# Substitutions in a nanobody against ribonuclease P protein

The target is the ribonuclease P protein component from Flavobacteriales: MQNFKYPKEEKLKKTNEIALLFEKGKWRTCENLRIILLKDKPSLPIESSKFGVSVSKRYFKKAVHRNRVKRLLRECYRLHKDLYKESFGEKTLAMLFWVSPEMPQKFQDVEVQFIRLCQSQKK

The starting nanobody, numbered sequentially along its chain: QVQLQESGGGLVQPGGSLRLSCAASGFTEKELLAYWVRQAPEKGLEWVSTIVIEVGTTYYADSVKGRFTVSRDNAKNTLYLQMNSLKPEDAAQYYCAKKAADPSGRQRTYRGQGTQVTVSS

In silico complex, binder last:
Amino acid sequence: MQNFKYPKEEKLKKTNEIALLFEKGKWRTCENLRIILLKDKPSLPIESSKFGVSVSKRYFKKAVHRNRVKRLLRECYRLHKDLYKESFGEKTLAMLFWVSPEMPQKFQDVEVQFIRLCQSQKK
Amino acid sequence: QVQLQESGGGLVQPGGSLRLSCAASGFTEKELLAYWVRQAPEKGLEWVSTIVIEVGTTYYADSVKGRFTVSRDNAKNTLYLQMNSLKPEDAAQYYCAKKAADPSGRQRTYRGQGTQVTVSS
């Protein structure tokens, strides 16, 4: 059945996982989204999927604005986890960034970009 | 030709401070992130800190949070690591590294030769 949750176990927080992601991950770009992503492979196994989000003070000076955008990014992951896994793989480490000073007016402004990001990885 | 040159290492007492620099030249690729790693004798490489170039967001290893600050001077294309409250366990060879992408999307990592930090009482 569909899984619309974003539990603690899927949150990217551990320092060693973040370090590994930045060292070995690959960047991908779509409009105002950037993702760095590391796929599971035999030479570099990943224990479980982790997903994180980031919004820089460079783009939004107030924490309330950054937290709003972060919630929209997390919502994209929650609602489209099946598409995400189909596009990037079953086990990944990833960090998703919003790289624009423009506040999204509504969830759909971010969601369309997230779906395009996922679909651009399909062959 | 890409070159990364670290400097600013040296001998310091516990509790002291040092500022490491990493000058970059020859990059024609889009720089994605820059980071510091370190290696103490008989140990593997340990990640210290990362800065994501496009957005400026920084990340730190738990062992250095609150004591170390990574920063970048855009005009000089120089990466810095401010190290405060140094401990004997911080003694290591410190390397800067950068990940960059060419127009085709191929991504490469570059690393300098390192600078030595020694902490002694």

All structures and effects on binding described here come from computation, not from experiment.

## Lys30Tyr

The first variant replaces Lys30 in the binder's CDR1, which sits near the similarly charged Arg34 of the target. Predicted affinity decreases sharply.

Tyr30 lies against target Trp27 and Val99, but the binder's framework Trp47 loses contact with target Thr15. The ring may shift the whole binder, at a cost that outweighs any relief from repulsion. The starting design remains the incumbent, the best design so far and the parent of the next variant.

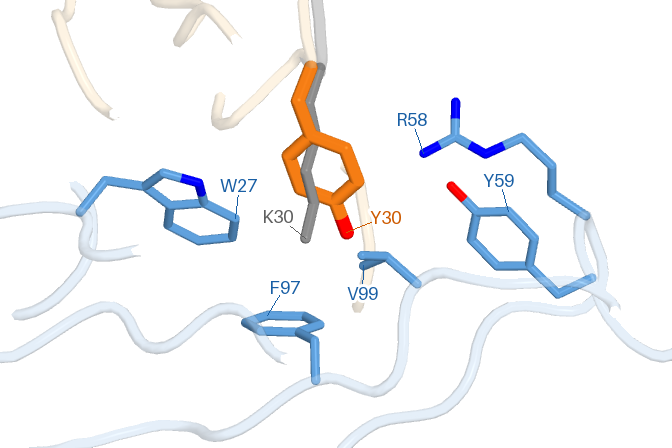
Lys30Tyr near target Trp27 and Val99, with the old binder overlaid on the new pose, the old side chain in gray, the new in orange and target residues in blue. The close-ups each come from a single predicted structure, whose polar contacts are dashed; the text follows the consensus of the predictions, so the two can differ.

## Val52Thr

Val52, in CDR2, rests against the target's aromatic Phe22, Trp27 and Phe97. With threonine here, the nanobody is predicted to bind much worse.

No reliable bound arrangement emerges, so the new contacts are unknown. Threonine has nearly the shape of valine, which suggests that the cost lies in burying a hydroxyl among aromatic rings.

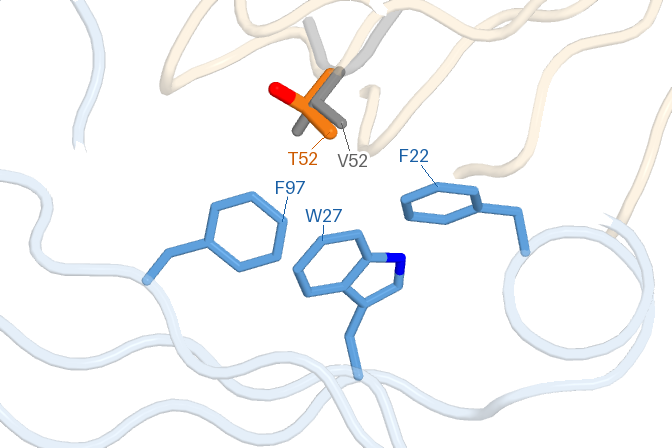
Val52Thr with target Phe22, Trp27 and Phe97.

## Lys99Trp

In CDR3, Lys99 donates hydrogen bonds to the target backbone at Glu23 and Gly25. Substituting tryptophan is predicted to be strongly deleterious.

The variant cannot be placed on the target with confidence. A rigid indole probably cannot reach the backbone carbonyls as a slender, flexible lysine does.

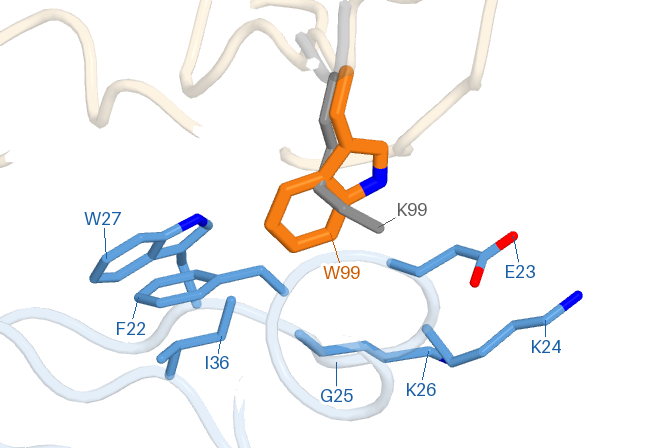
Lys99Trp beside the target stretch from Phe22 to Trp27.

## Lys99Arg

Arginine keeps the positive charge with which binder Lys99 meets the backbone of target Glu23 and Gly25. Computed binding goes down.

Arg99 bonds to the same backbone positions, so the contacts do not explain the loss. Lysine's compact ammonium tip may simply fit better than a broad guanidinium group.

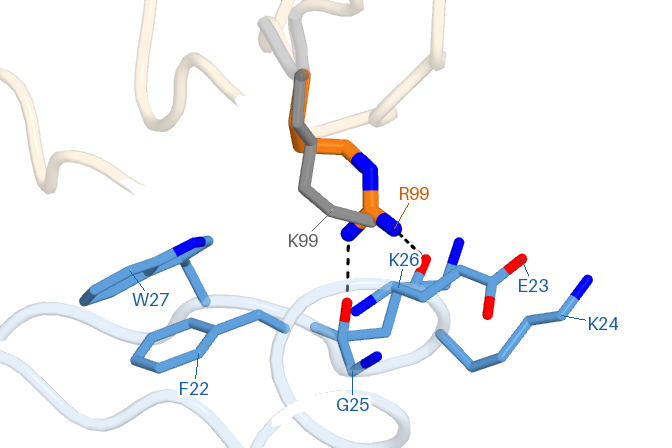
Lys99Arg with target Glu23, Gly25 and their neighbors.

## Glu54Tyr

Glu54 in CDR2 forms a salt bridge with target Arg34, makes a backbone hydrogen bond to target Arg58 and touches target Val99. When it becomes tyrosine, predicted affinity decreases steeply.

The modelled complex is too uncertain to show what the ring does. A likely cause is the loss of the negative charge that pairs with Arg34.

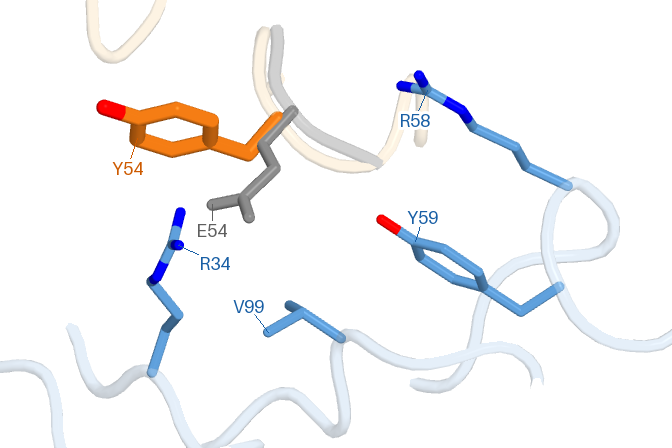
Glu54Tyr among target Arg34, Arg58, Tyr59 and Val99.

## Thr50Leu

This variant puts a larger, nonpolar leucine in place of CDR2's Thr50, which contacts target Phe22. It is predicted to bind worse.

Leu50 still meets Phe22, and binder Lys99 gains a hydrogen bond to that residue's backbone. However, binder Leu33 parts from target Trp27, and binder Tyr59 loses its hydrogen bond to target Ser54. The extra bulk seems to disturb its neighbors.

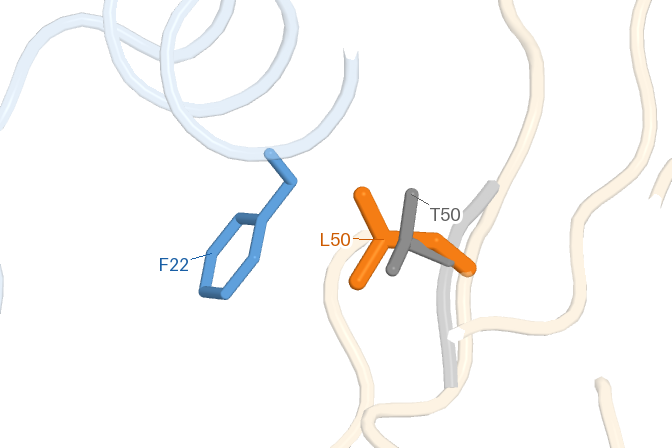
Thr50Leu next to target Phe22.

## Val52Met

Methionine offers a longer nonpolar chain where binder Val52 meets target Phe22, Trp27 and Phe97. Computed binding goes down by a wide margin.

There is no dependable structure to inspect. Hydrophobicity alone appears insufficient here, perhaps because a flexible chain is costly to fix in place among the rings.

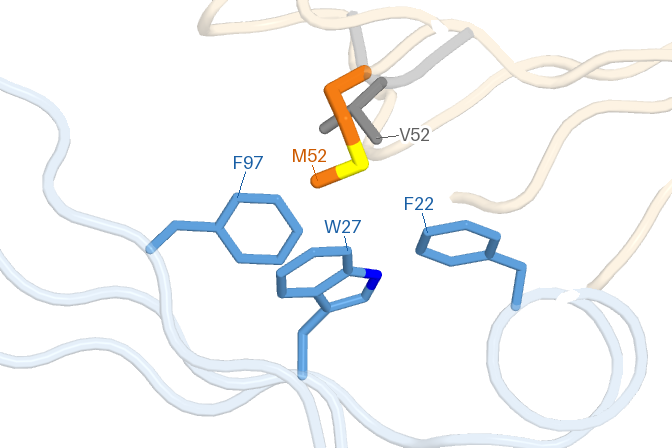
Val52Met with the target's Phe22, Trp27 and Phe97.

## Tyr59Phe

The binder's Tyr59, in CDR2, lies against target Ile18, Phe22 and Met95 and hydrogen-bonds to target Ser54. Phenylalanine removes only its hydroxyl. Predicted affinity increases, and this variant becomes the incumbent.

Phe59 contacts target Phe22, Met95 and Phe97. Nearby, binder Val55 gains a backbone hydrogen bond to target Arg58, while binder Val52 loses touch with Phe22. In such a nonpolar patch, the hydroxyl's bond may not have repaid the cost of taking it out of water.

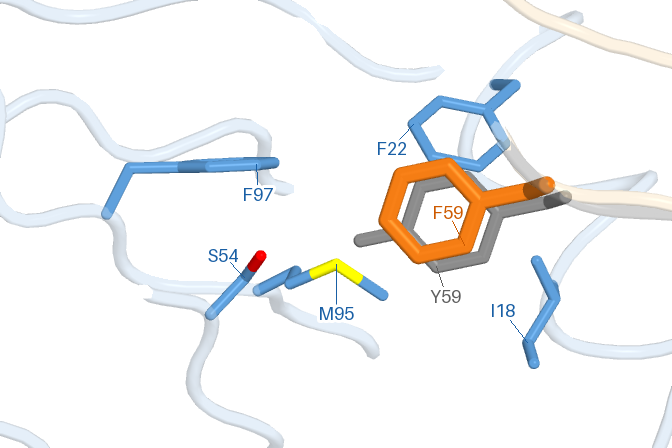
Tyr59Phe with target Ile18, Phe22, Ser54, Met95 and Phe97.

## Gly56Glu

Gly56 in CDR2 only grazes target Arg58. Replacing it with glutamate is predicted to be beneficial, and the substitution joins Tyr59Phe in the incumbent.

The new side chain lies along Arg58, although binder Val55 gives up its backbone bond to that residue. No salt bridge is seen, so the gain may reflect added contact and a looser attraction between opposite charges.

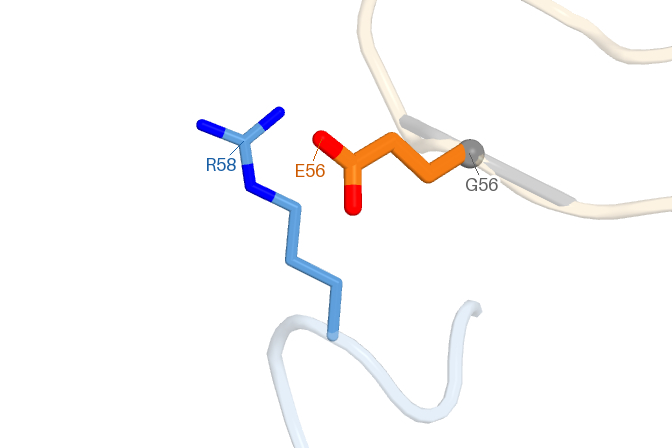
Gly56Glu beside target Arg58.

## Glu54Tyr with Phe59 and Glu56

Tyrosine now replaces Glu54 in the updated incumbent, where the glutamate still engages target Arg34, Arg58 and Val99. The variant is predicted to bind far worse.

Tyr54 leans on Arg34 and keeps the backbone bond to Arg58, but the salt bridge and the Val99 contact disappear. Binder Val55 also stops packing against target Ser56. Apparently neither a ring against Arg34 nor the binder's nearby Glu56 makes up for the missing charge pair.

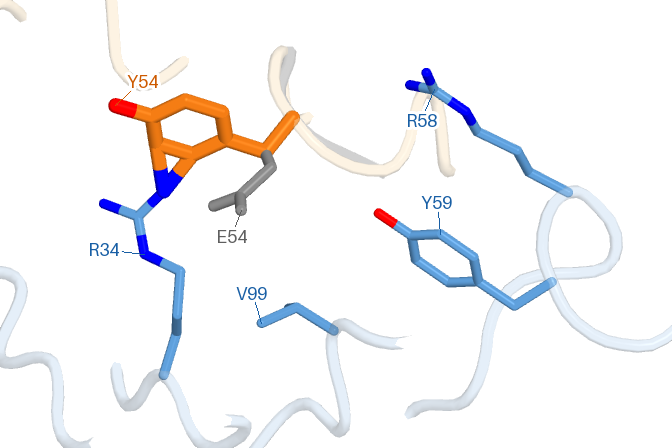
Glu54Tyr with target Arg34, Arg58, Tyr59 and Val99.

## Leu33Lys

Leu33 in CDR1 sits against target Phe22 and Trp27. With lysine in its place, predicted affinity decreases greatly.

The prediction settles on no trustworthy binding mode. Plausibly, a long side chain with a full charge is hard to bury beside these rings.

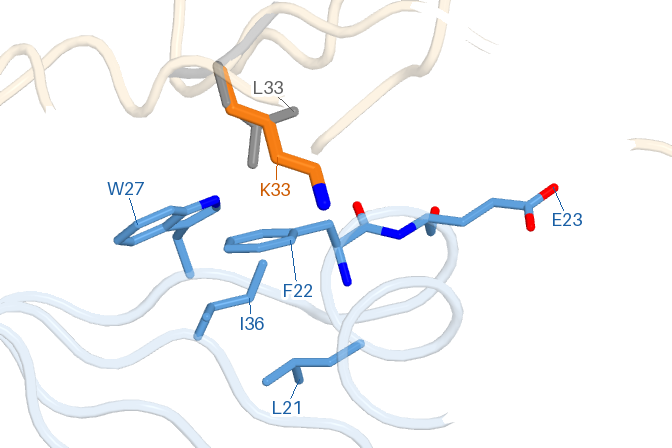
Leu33Lys, overlaid on the earlier design's pose, near target Phe22, Glu23 and Trp27.

## Val52Phe

In the incumbent, Val52 touches target Trp27 and Phe97. Enlarging it to phenylalanine is predicted to be neutral, so valine stays.

Phe52 keeps those contacts and also reaches target Phe22 and Ile36, while binder Thr57 loses a hydrogen bond to target Ser56. These changes may cancel. Taken with threonine and methionine, the result suggests that the site prefers nonpolar side chains of limited flexibility, with some latitude in size.

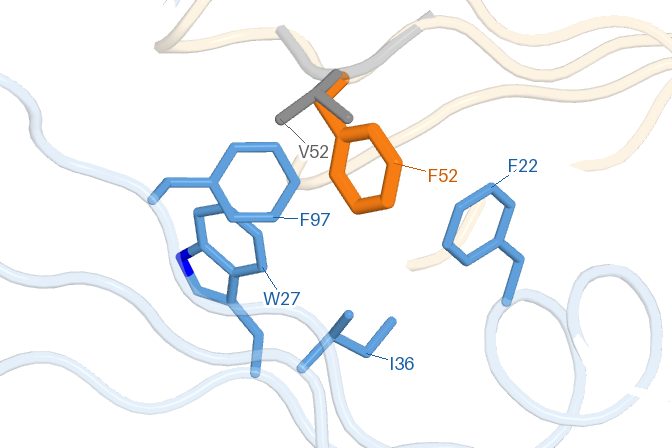
Val52Phe among target Phe22, Trp27, Ile36 and Phe97.

## Glu54Ala

Alanine trims away the carboxylate of binder Glu54, the residue that pairs with target Arg34 and also contacts target Arg58 and Val99. Computed binding goes down markedly.

Ala54 makes only a backbone hydrogen bond to target Tyr59, and binder Lys99 adds a bond to the backbone of target Phe22. Since small and large uncharged replacements both fare poorly, the salt bridge is probably what matters.

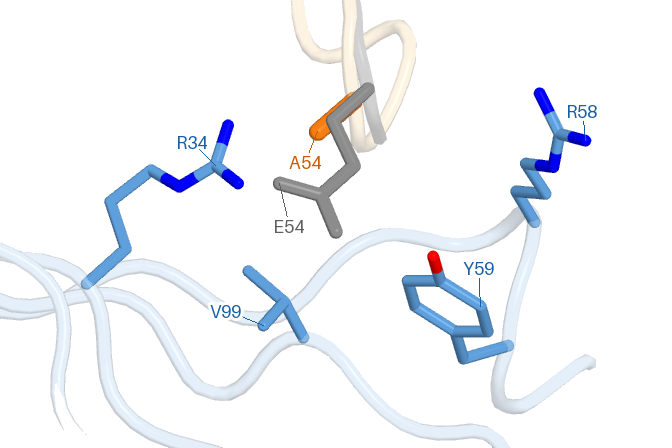
Glu54Ala near target Arg34, Arg58, Tyr59 and Val99.

## Leu33Asn

Asparagine brings a polar amide of similar size to the spot where binder Leu33 meets target Phe22 and Trp27. This variant is predicted to bind better and takes over as the incumbent.

Asn33 stays against Phe22 while hydrogen-bonding to its backbone and to Trp27. Binder Tyr35 now touches target Glu23, and binder Gln107 gains a backbone bond to target Lys26. Binder Phe59 trades target Phe97 for Ile18, and binder Thr57 loses its bond to target Ser56.

A short, neutral amide can apparently satisfy polar groups in this aromatic patch without the length or charge of lysine.

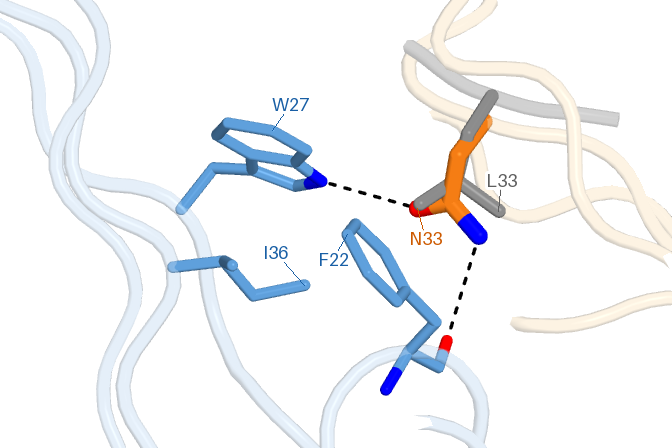
Leu33Asn with target Phe22, Trp27 and Ile36.

## Glu56Asp

In the current incumbent, Glu56 makes only slight contact with target Arg58. Shortening it to aspartate leaves predicted affinity essentially unchanged, and glutamate is retained.

Asp56 forms a salt bridge with Arg58. Its lack of benefit suggests that having an acidic side chain nearby matters more than exact pairing.

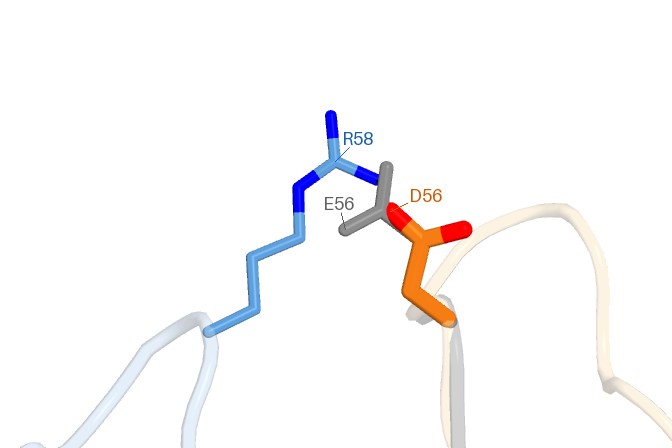
Glu56Asp beside target Arg58.

## The design with Leu33Asn, Gly56Glu and Tyr59Phe

The best design overall carries these three substitutions: QVQLQESGGGLVQPGGSLRLSCAASGFTEKELNAYWVRQAPEKGLEWVSTIVIEVETTFYADSVKGRFTVSRDNAKNTLYLQMNSLKPEDAAQYYCAKKAADPSGRQRTYRGQGTQVTVSS

It is predicted to bind far better than the starting nanobody, and its interface is modelled with confidence.

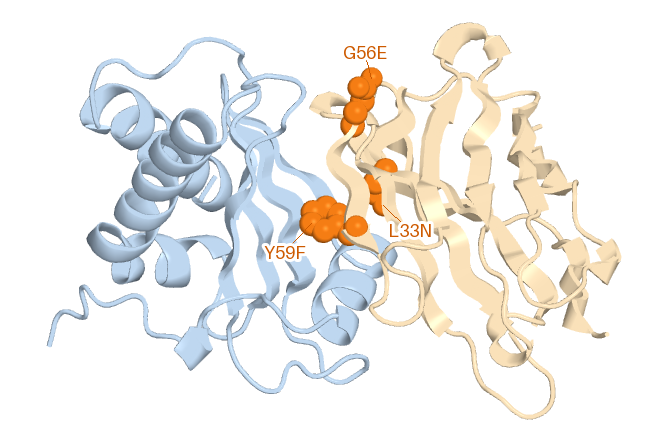
The final complex, with the target in pale blue, the binder in pale orange and the side chains from Leu33Asn, Gly56Glu and Tyr59Phe as orange spheres.

## What this target wants from a binder

The predictions favor a binder that covers the target's nonpolar surface around Phe22, Trp27, Met95 and Phe97. On the binder, that means phenylalanine over tyrosine at 59, valine or phenylalanine at 52, and the small threonine over leucine at 50. Position 33 does best with asparagine, which combines packing with hydrogen bonding.

Around this patch, they favor specific charged residues: binder Glu54 to pair with target Arg34, binder Lys99 to reach the target backbone at Glu23 and Gly25, and either acidic residue at binder position 56 near target Arg58. The binder's Leu32, Tyr35, Trp47, Val55, Asp62 and Gln107 also line the modelled interface, but their preferences are untested.

The predictions argue against removing the charge at binder position 54, putting a bulkier residue at 99 or tyrosine at 30, placing lysine at 33, or using a polar or flexible side chain at 52.